Fitting an antibody to a charged site on a tRNA-binding domain

A site that mixes lysines, an arginine and acidic residues with exposed nonpolar side chains poses an awkward chemical problem. A binder has to cover the greasy patches while finding partners for the polar groups it pulls out of water. Here the site lies on the tRNA-binding domain of the phenylalanine-tRNA ligase beta subunit from Pseudomonas aeruginosa, and the binder is an antibody Fv. All structures and changes in binding are computed, not measured.

Target: AGAFSGVVVGEVLSTEQHPDADKLRVCQVSNGSETFQVVCGAPNVRAGLKIPFAMIGAELPDDFKIKKAKLRGVESFGMLCSAKELQISEENAGLLELPADAPVGQDVR

Starting design: VH: QVQLVQSGAEVKKPGSSVKVSCKASGYTFDFNDISWVRQAPGQGLEWIGGIDPENGKTNYNAKFQGRVTITVDKSTTTAYMELSSLRSEDTAVYFCAREIHLGYRLGMDVWGQGTTVTVSS VL: DIQMTQSPSSLSASVGDRVTITCKASQSIDGDLAWYQQKPGKAPKFLIYAADNLQSGVPDRFSGSGSGTDFTLTISSLQPEDFATYFCQQAYSDLFTFGQGTKLEIK

A model of the two together, with the target as the first chain:
Amino acid sequence: AGAFSGVVVGEVLSTEQHPDADKLRVCQVSNGSETFQVVCGAPNVRAGLKIPFAMIGAELPDDFKIKKAKLRGVESFGMLCSAKELQISEENAGLLELPADAPVGQDVR
Amino acid sequence: QVQLVQSGAEVKKPGSSVKVSCKASGYTFDFNDISWVRQAPGQGLEWIGGIDPENGKTNYNAKFQGRVTITVDKSTTTAYMELSSLRSEDTAVYFCAREIHLGYRLGMDVWGQGTTVTVSS
Amino acid sequence: DIQMTQSPSSLSASVGDRVTITCKASQSIDGDLAWYQQKPGKAPKFLIYAADNLQSGVPDRFSGSGSGTDFTLTISSLQPEDFATYFCQQAYSDLFTFGQGTKLEIK
Repeated sequence: AGAFSGVVVGEVLSTEQHPDADKLRVCQVSNGSETFQVVCGAPNVRAGLKIPFAMIGAELPDDFKIKKAKLRGVESFGMLCSAKELQISEENAGLLELPADAPVGQDVR
Repeated sequence: QVQLVQSGAEVKKPGSSVKVSCKASGYTFDFNDISWVRQAPGQGLEWIGGIDPENGKTNYNAKFQGRVTITVDKSTTTAYMELSSLRSEDTAVYFCAREIHLGYRLGMDVWGQGTTVTVSS
Repeated sequence: DIQMTQSPSSLSASVGDRVTITCKASQSIDGDLAWYQQKPGKAPKFLIYAADNLQSGVPDRFSGSGSGTDFTLTISSLQPEDFATYFCQQAYSDLFTFGQGTKLEIK
């Protein structure tokens, strides 16, 4: 499996339709102490979901460093991850769903 | 593995129609739009249109509006592109491509092998 | 529609050269730009997304930069397998448009 850093348990607090993209959602994501706007196109993103949240400065496998992005005019301050993006498995249909009791803010490793 | 496999080459007369198929496998078909892109000999890439397989909603390049119909069959995970009133300038390789919206990726991450359509008298 | 203009339309270079291809959008597209590589007789291959992120499996000699209207693709040390046509594409709207392509040929 690949190494990664800067990924914590996040909680999706809300989602709303991206104003300029049918397949994107504008999400509010908590890391336990702050809330971040994150743009996400995964089909399973929804309020209440616990997920791997790669914060700005995270390093994902294959030298993929997470930085602020702007996706169709909306800023994203991090990325929500699939199992494949963390190289935990080949599952890439959507976000890796963590247990409902996963402790928000803890390092996912 | 994710694959898009297209139907075979077609030779058509002007004024007729062609329907190209694009069979998707290796992923959940409803999760990604399918685009159609063509390339005339020696030329660049031209986007024709796309479809959301979940609800059948289409979006077309104005150049092709009125001559193109893009559809899906969810039960066979196949997208179709039909182009009518063919002219010689429609001679091209026609590609289907999967649009991706995961992570920071916006683009077409998987392409079919292409279908050559030749329009000649 | 957002028009994408690539420069140059063709380029001759040798193995080991550093090459740069540019792409200009007719209006700001922020960073919503993709690059594709196409070899003769093949489908395009997804190379770079969001202007500067490499698709998985793409060698690190490839890099992208730019935002707004002006973007570049750079190959730092050209390899034999890099001779291909390169296309930029705006992903800022659902009405996708491509640059006209840049053909990179062996010198």

Numbering runs sequentially along each chain. At the start, heavy-chain D33 and D52 form salt bridges with target K23, and heavy-chain K57 with target D22. The CDR-H3 loop lays H101, L102, Y104 and L106 against the target, while light-chain D52 and D94 pair with target K67 and R72, respectively. Each step edits the parent, meaning the best design so far.

Step 1. Light-chain S93D is predicted to be slightly helpful. The serine, in CDR-L3, only grazes target R72, whereas the aspartate hydrogen-bonds to it through its own backbone. That bond needs no particular side chain, so the small gain may instead reflect extra negative charge near the arginine. The edit is carried forward.

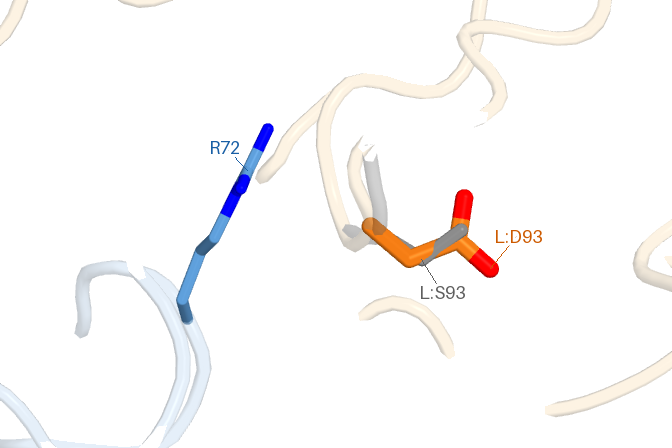
Light-chain S93D beside target R72, with the old side chain in gray, the new one in orange and the target in blue. In every panel, a dashed line is a polar contact in that particular model; the text counts only contacts that most of the models share.

Step 2. Heavy-chain D30T, L102R and L106F, with light-chain Q55E, give a far poorer predicted binder. Heavy-chain R102 hydrogen-bonds to the backbone of target L80 and N92 and pairs with target E85, but heavy-chain R105 loses its own bridge to E85 and sits near the like charge of target K84. That exchange may be costly. Heavy-chain F106 rests on target L24 and R72, and the other two new residues make no lasting contact. The parent stays.

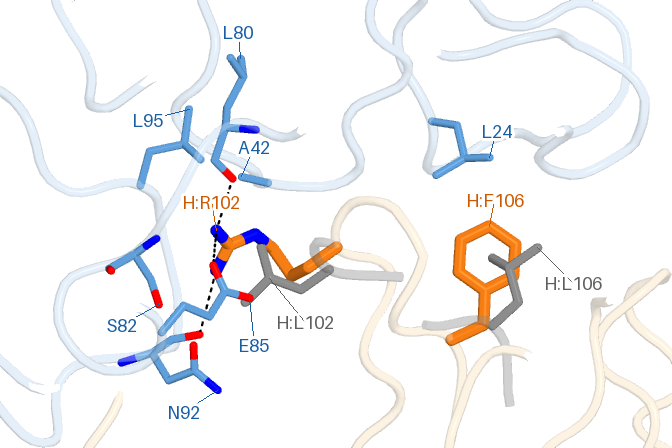
Heavy-chain L102R and L106F with target residues including L24, A42, L80, E85 and N92.

Step 3. With heavy-chain I100T, Y104K and M108F and light-chain D93S, predicted affinity falls. The lysine still lies against target F64 and M79, but lacks the tyrosine's packing on target A69 and G78 and its hydrogen bond to the backbone of target K67. A flexible chain probably replaces a broad, hydroxyl-tipped ring poorly. The other heavy-chain edits sit off the interface but could affect loop shape, while light-chain S93 keeps the backbone bond to target R72. Nothing is kept.

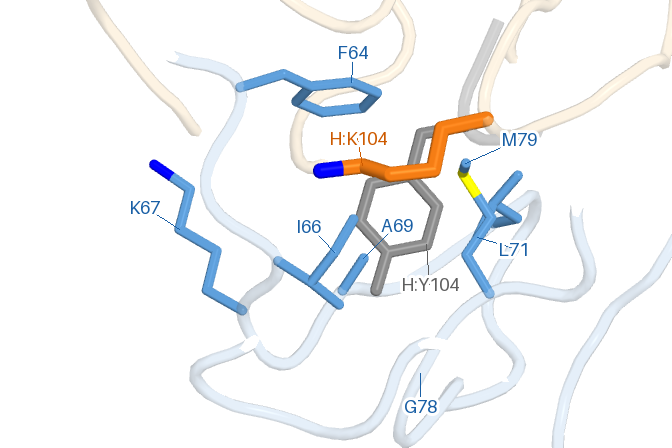
Heavy-chain Y104K among target F64, K67, A69, G78 and M79.

Step 4. Heavy-chain L106F joins light-chain D93S, D94Y and F96L, and the modelled interaction gets much weaker. The complex has no reliable predicted arrangement, so the new contacts are unknown. In the parent, light-chain D94 forms a salt bridge with target R72 that tyrosine cannot reproduce, making it one suspect in this discarded set.

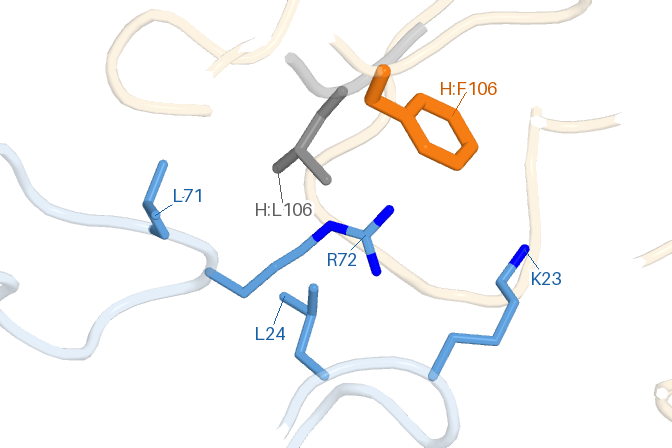
Heavy-chain L106F with target K23, L24, L71 and R72.

Step 5. Heavy-chain L102R with light-chain D32N is predicted to be very harmful. In the parent, the leucine rests on target A42 and N92, and the CDR-L1 aspartate hydrogen-bonds to the backbone of target R72. The edited antibody cannot be placed with confidence, so contacts do not explain the loss. The parent stands.

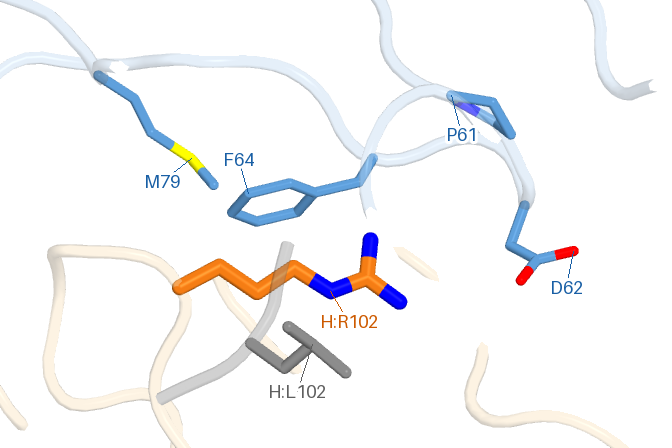
Heavy-chain L102R near target P61, D62, F64 and M79, with the old binder overlaid on the new pose.

Step 6. Heavy-chain E54K and L102Y, with light-chain D94Y and F96L, make predicted affinity fall sharply. The docking is too uncertain to read, and the set is dropped. It removes the light-chain D94 bridge to target R72 and puts a positive charge near target K23, and either could matter.

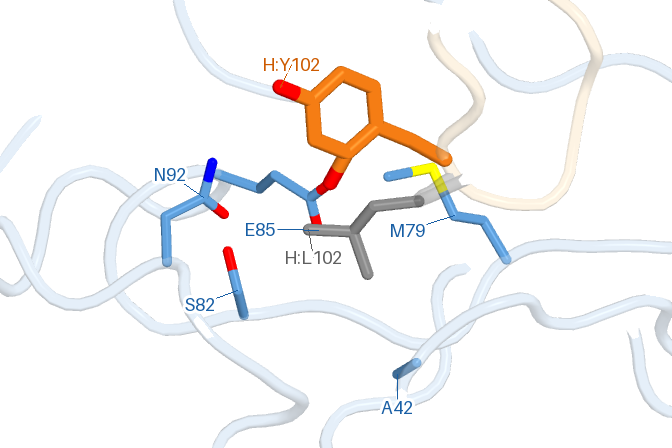
Heavy-chain L102Y with target A42, M79, S82, E85 and N92.

Step 7. Heavy-chain L102R and L106F together yield a much poorer predicted binder. Larger residues replace the leucines that cover target A42, N92 and L24, and no trustworthy pose emerges. The pair is thus harmful in the model even without the other edits of step 2, though neither member is tested alone. The parent is unchanged.

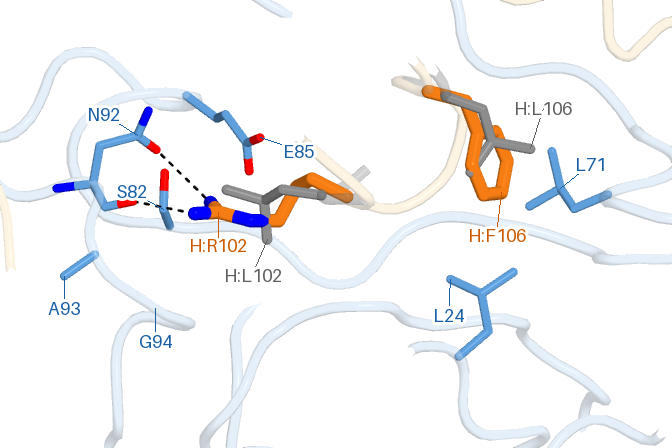
Heavy-chain L102R and L106F with target residues including L24, L71, E85 and N92.

Step 8. With heavy-chain D30T and L102R and light-chain D52E and A91V, predicted affinity rises. Heavy-chain R102 lies along target A42 and G94 and hydrogen-bonds to both backbone and side chain of target N92, without the E85 bridge seen in step 2. The backbone of heavy-chain T30 bonds to target K23. Light-chain E52 preserves the bridge to target K67, and light-chain V91 the backbone bond to target R72. All four edits are kept, and the arginine's value appears to depend on its company.

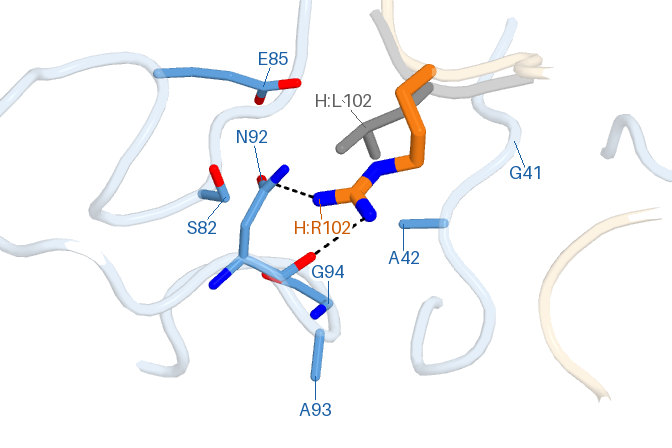
Heavy-chain L102R with target G41, A42, N92, A93 and G94.

Step 9. Heavy-chain H101Y with light-chain D93S is predicted to be harmless, but brings no gain. Tyrosine keeps the histidine's packing against target K23 and L24 while giving up its contacts with target G41, which suggests those are dispensable. The serine retains the backbone bond to target R72. Neither edit is adopted.

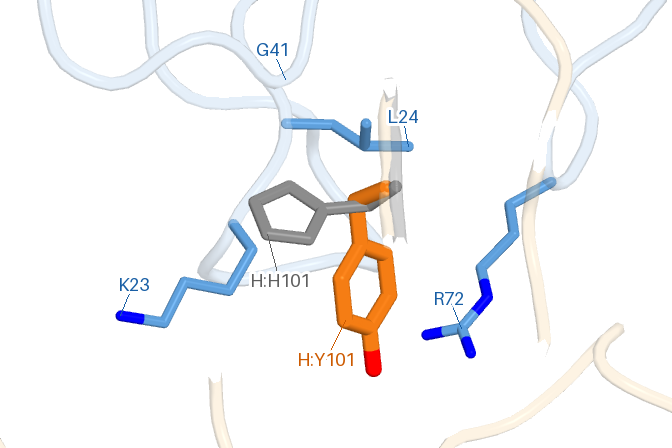
Heavy-chain H101Y with target K23, L24, G41 and R72.

Step 10. Heavy-chain F31M, D33W and H101Q, with light-chain D93E, make the modelled interaction far weaker. Methionine still covers target P43 and A93, but glutamine loses the histidine's hold on target L24 and G41, and light-chain E93 only brushes target R72. Target K23 loses its bridges to heavy-chain D33 and D52 and pairs with heavy-chain E99 instead. A bulky tryptophan may disturb this acidic cluster, though its effect is not isolated. The parent stays.

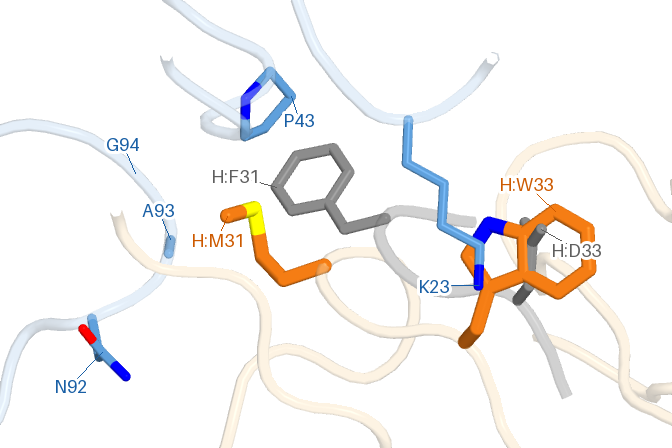
Heavy-chain F31M and D33W with target K23, P43, N92, A93 and G94.

Step 11. Heavy-chain N32Y and L106F, with light-chain D93S and F96L, give a better predicted binder. Heavy-chain F106 settles on target L24, where the parent's leucine only skims target L71 and R72. The other new residues touch the target lightly, while heavy-chain Y104 gains contact with target I66 and heavy-chain H101 leaves target K23 and L24. Better nonpolar packing may contribute, but steps 2, 4 and 7 show that phenylalanine is no guarantee. All four edits are carried forward, undoing step 1.

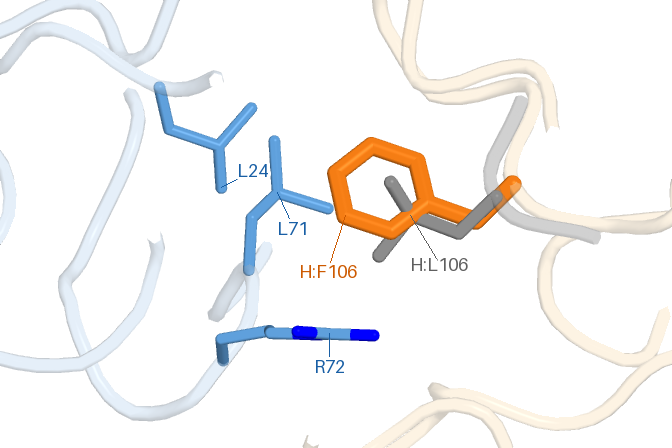
Heavy-chain L106F with target L24, L71 and R72.

Step 12. Light-chain L95P leaves predicted affinity about the same. Neither residue at this CDR-L3 position holds a contact with the target. Elsewhere, CDR-H3 gains contacts with target L24, G41 and L71, while heavy-chain D33 and K57 lose their salt bridges, and these shifts may cancel. The parent is retained.

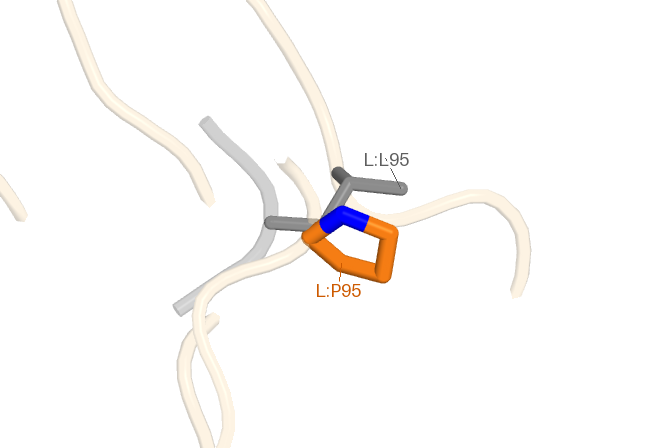
Light-chain L95P, with no target residue near enough to be drawn.

Step 13. Light-chain Y92I is predicted to be harmless, with no real advantage. The tyrosine's packing against target R72 gives way to a hydrogen bond from the isoleucine's backbone. The ring therefore seems optional in this parent, which stays as it is.

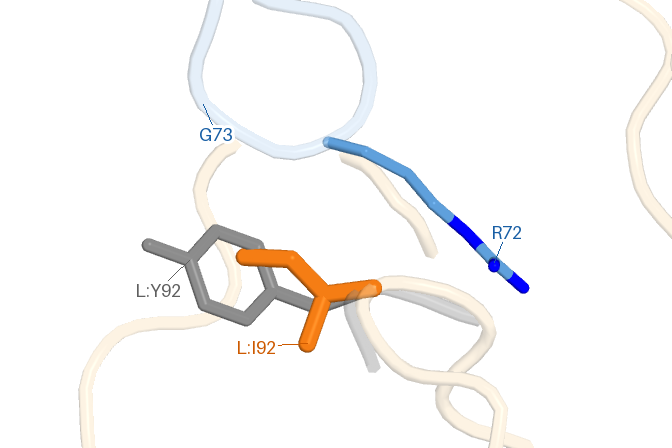
Light-chain Y92I beside target R72 and G73.

Step 14. Heavy-chain R102Y with light-chain D94Y makes predicted affinity fall steeply. No dependable pose is found, and the pair is dropped. It removes both the arginine that bonds to the backbone of target N92 and A93 and the aspartate that pairs with target R72. Light-chain D94Y also features in the large losses of steps 4 and 6, which implicates it without isolating it.

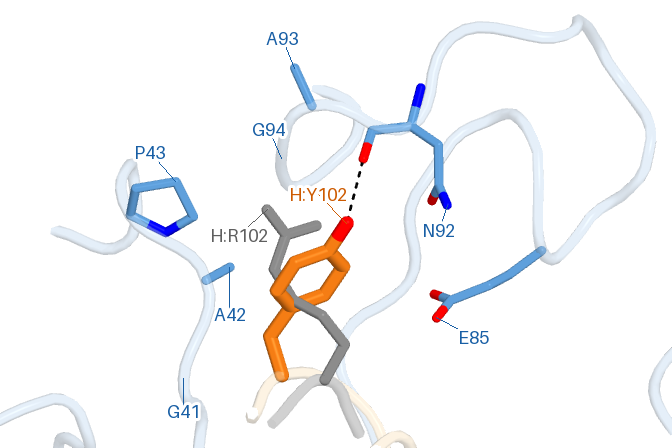
Heavy-chain R102Y with target residues including A42, E85, N92 and A93.

Step 15. With light-chain D32N and L95P, the modelled interaction gets stronger. The asparagine hydrogen-bonds to the backbone of target K70, where the aspartate uses that of R72; an amide can donate a hydrogen bond, which a carboxylate cannot. Heavy-chain E99 gains a bridge to target R72 and heavy-chain N55 a bond to target D22, while heavy-chain D33 releases target K23. The proline makes no contact and is neutral alone in step 12, so D32N is the likelier contributor in this setting, despite step 5. Both edits are kept.

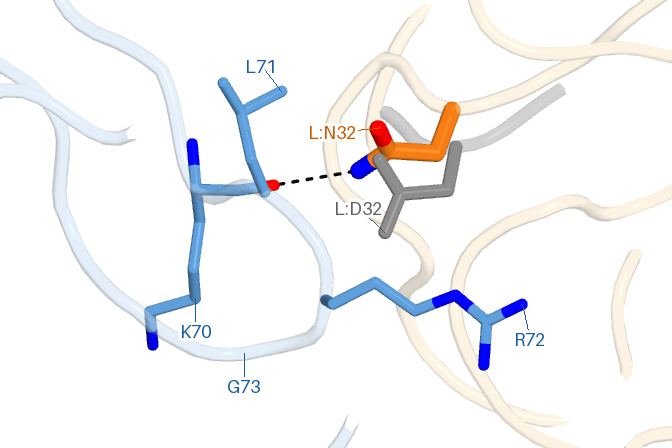
Light-chain D32N with target K70, L71, R72 and G73.

Step 16. Light-chain N32D and V91A, both returns to starting residues, are predicted to be very harmful. The antibody adopts a different pose in which neither position keeps a target contact. Losing the asparagine's bond to target K70 may matter, and the valine, which only grazes target R72, may support the surrounding loops. The parent stands.

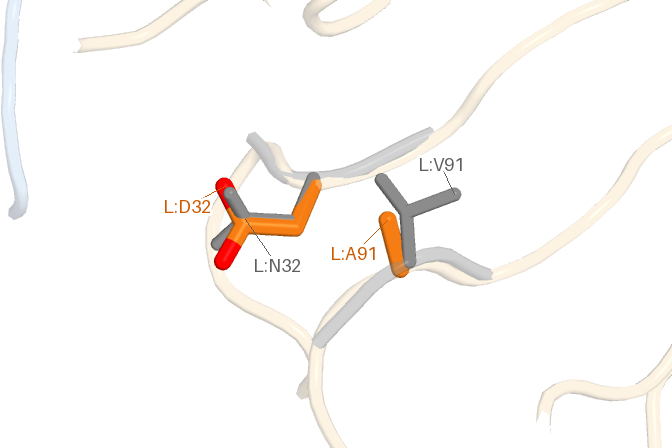
Light-chain N32D and V91A, with the old binder overlaid on the new pose and no target residue near enough to be drawn.

The best design overall comes from step 15. It is a far better predicted binder than the start, with a confidently modelled interface. It carries heavy-chain D30T, N32Y, L102R and L106F, and light-chain D32N, D52E, A91V, L95P and F96L.

Final design: VH: QVQLVQSGAEVKKPGSSVKVSCKASGYTFTFYDISWVRQAPGQGLEWIGGIDPENGKTNYNAKFQGRVTITVDKSTTTAYMELSSLRSEDTAVYFCAREIHRGYRFGMDVWGQGTTVTVSS VL: DIQMTQSPSSLSASVGDRVTITCKASQSIDGNLAWYQQKPGKAPKFLIYAAENLQSGVPDRFSGSGSGTDFTLTISSLQPEDFATYFCQQVYSDPLTFGQGTKLEIK

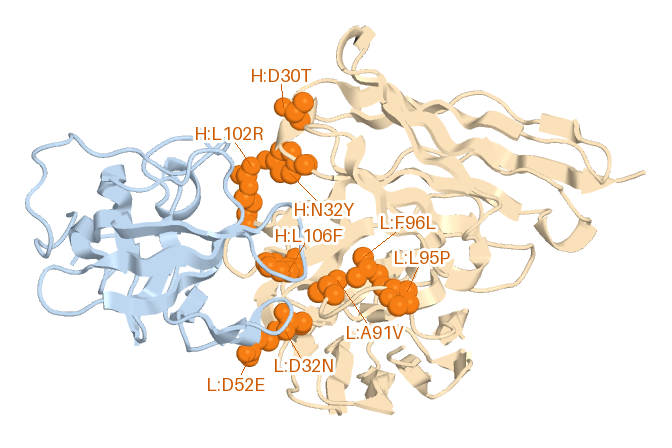
The final complex, with the target in pale blue, the binder in pale orange and side chains that differ from the start as orange spheres.

Against this target, the predictions favor acids facing the basic residues: heavy-chain D52 at target K23, light-chain E52 at target K67, and light-chain D94 and heavy-chain E99 at target R72. Heavy-chain N55 and K57 answer target D22. Rings cover the nonpolar patches, with heavy-chain Y104 across target F64, I66, A69 and M79, heavy-chain H101 and F106 on target L24, and heavy-chain F31 on target P43 and A93. Exposed target backbone takes hydrogen-bond donors, namely heavy-chain R102 at target G41, N92 and A93, and light-chain N32 at target K70.

The predictions tolerate some variation at light-chain 92, 93 and 95. They disfavor designs with tyrosine at light-chain 94 or heavy-chain 102, lysine at heavy-chain 104 or tryptophan at heavy-chain 33, although each is seen only alongside other edits. Heavy-chain R102 and F106 and light-chain N32 all appear in much poorer predicted binders too, so the predictions favor them as part of the final combination and do not support transplanting them singly.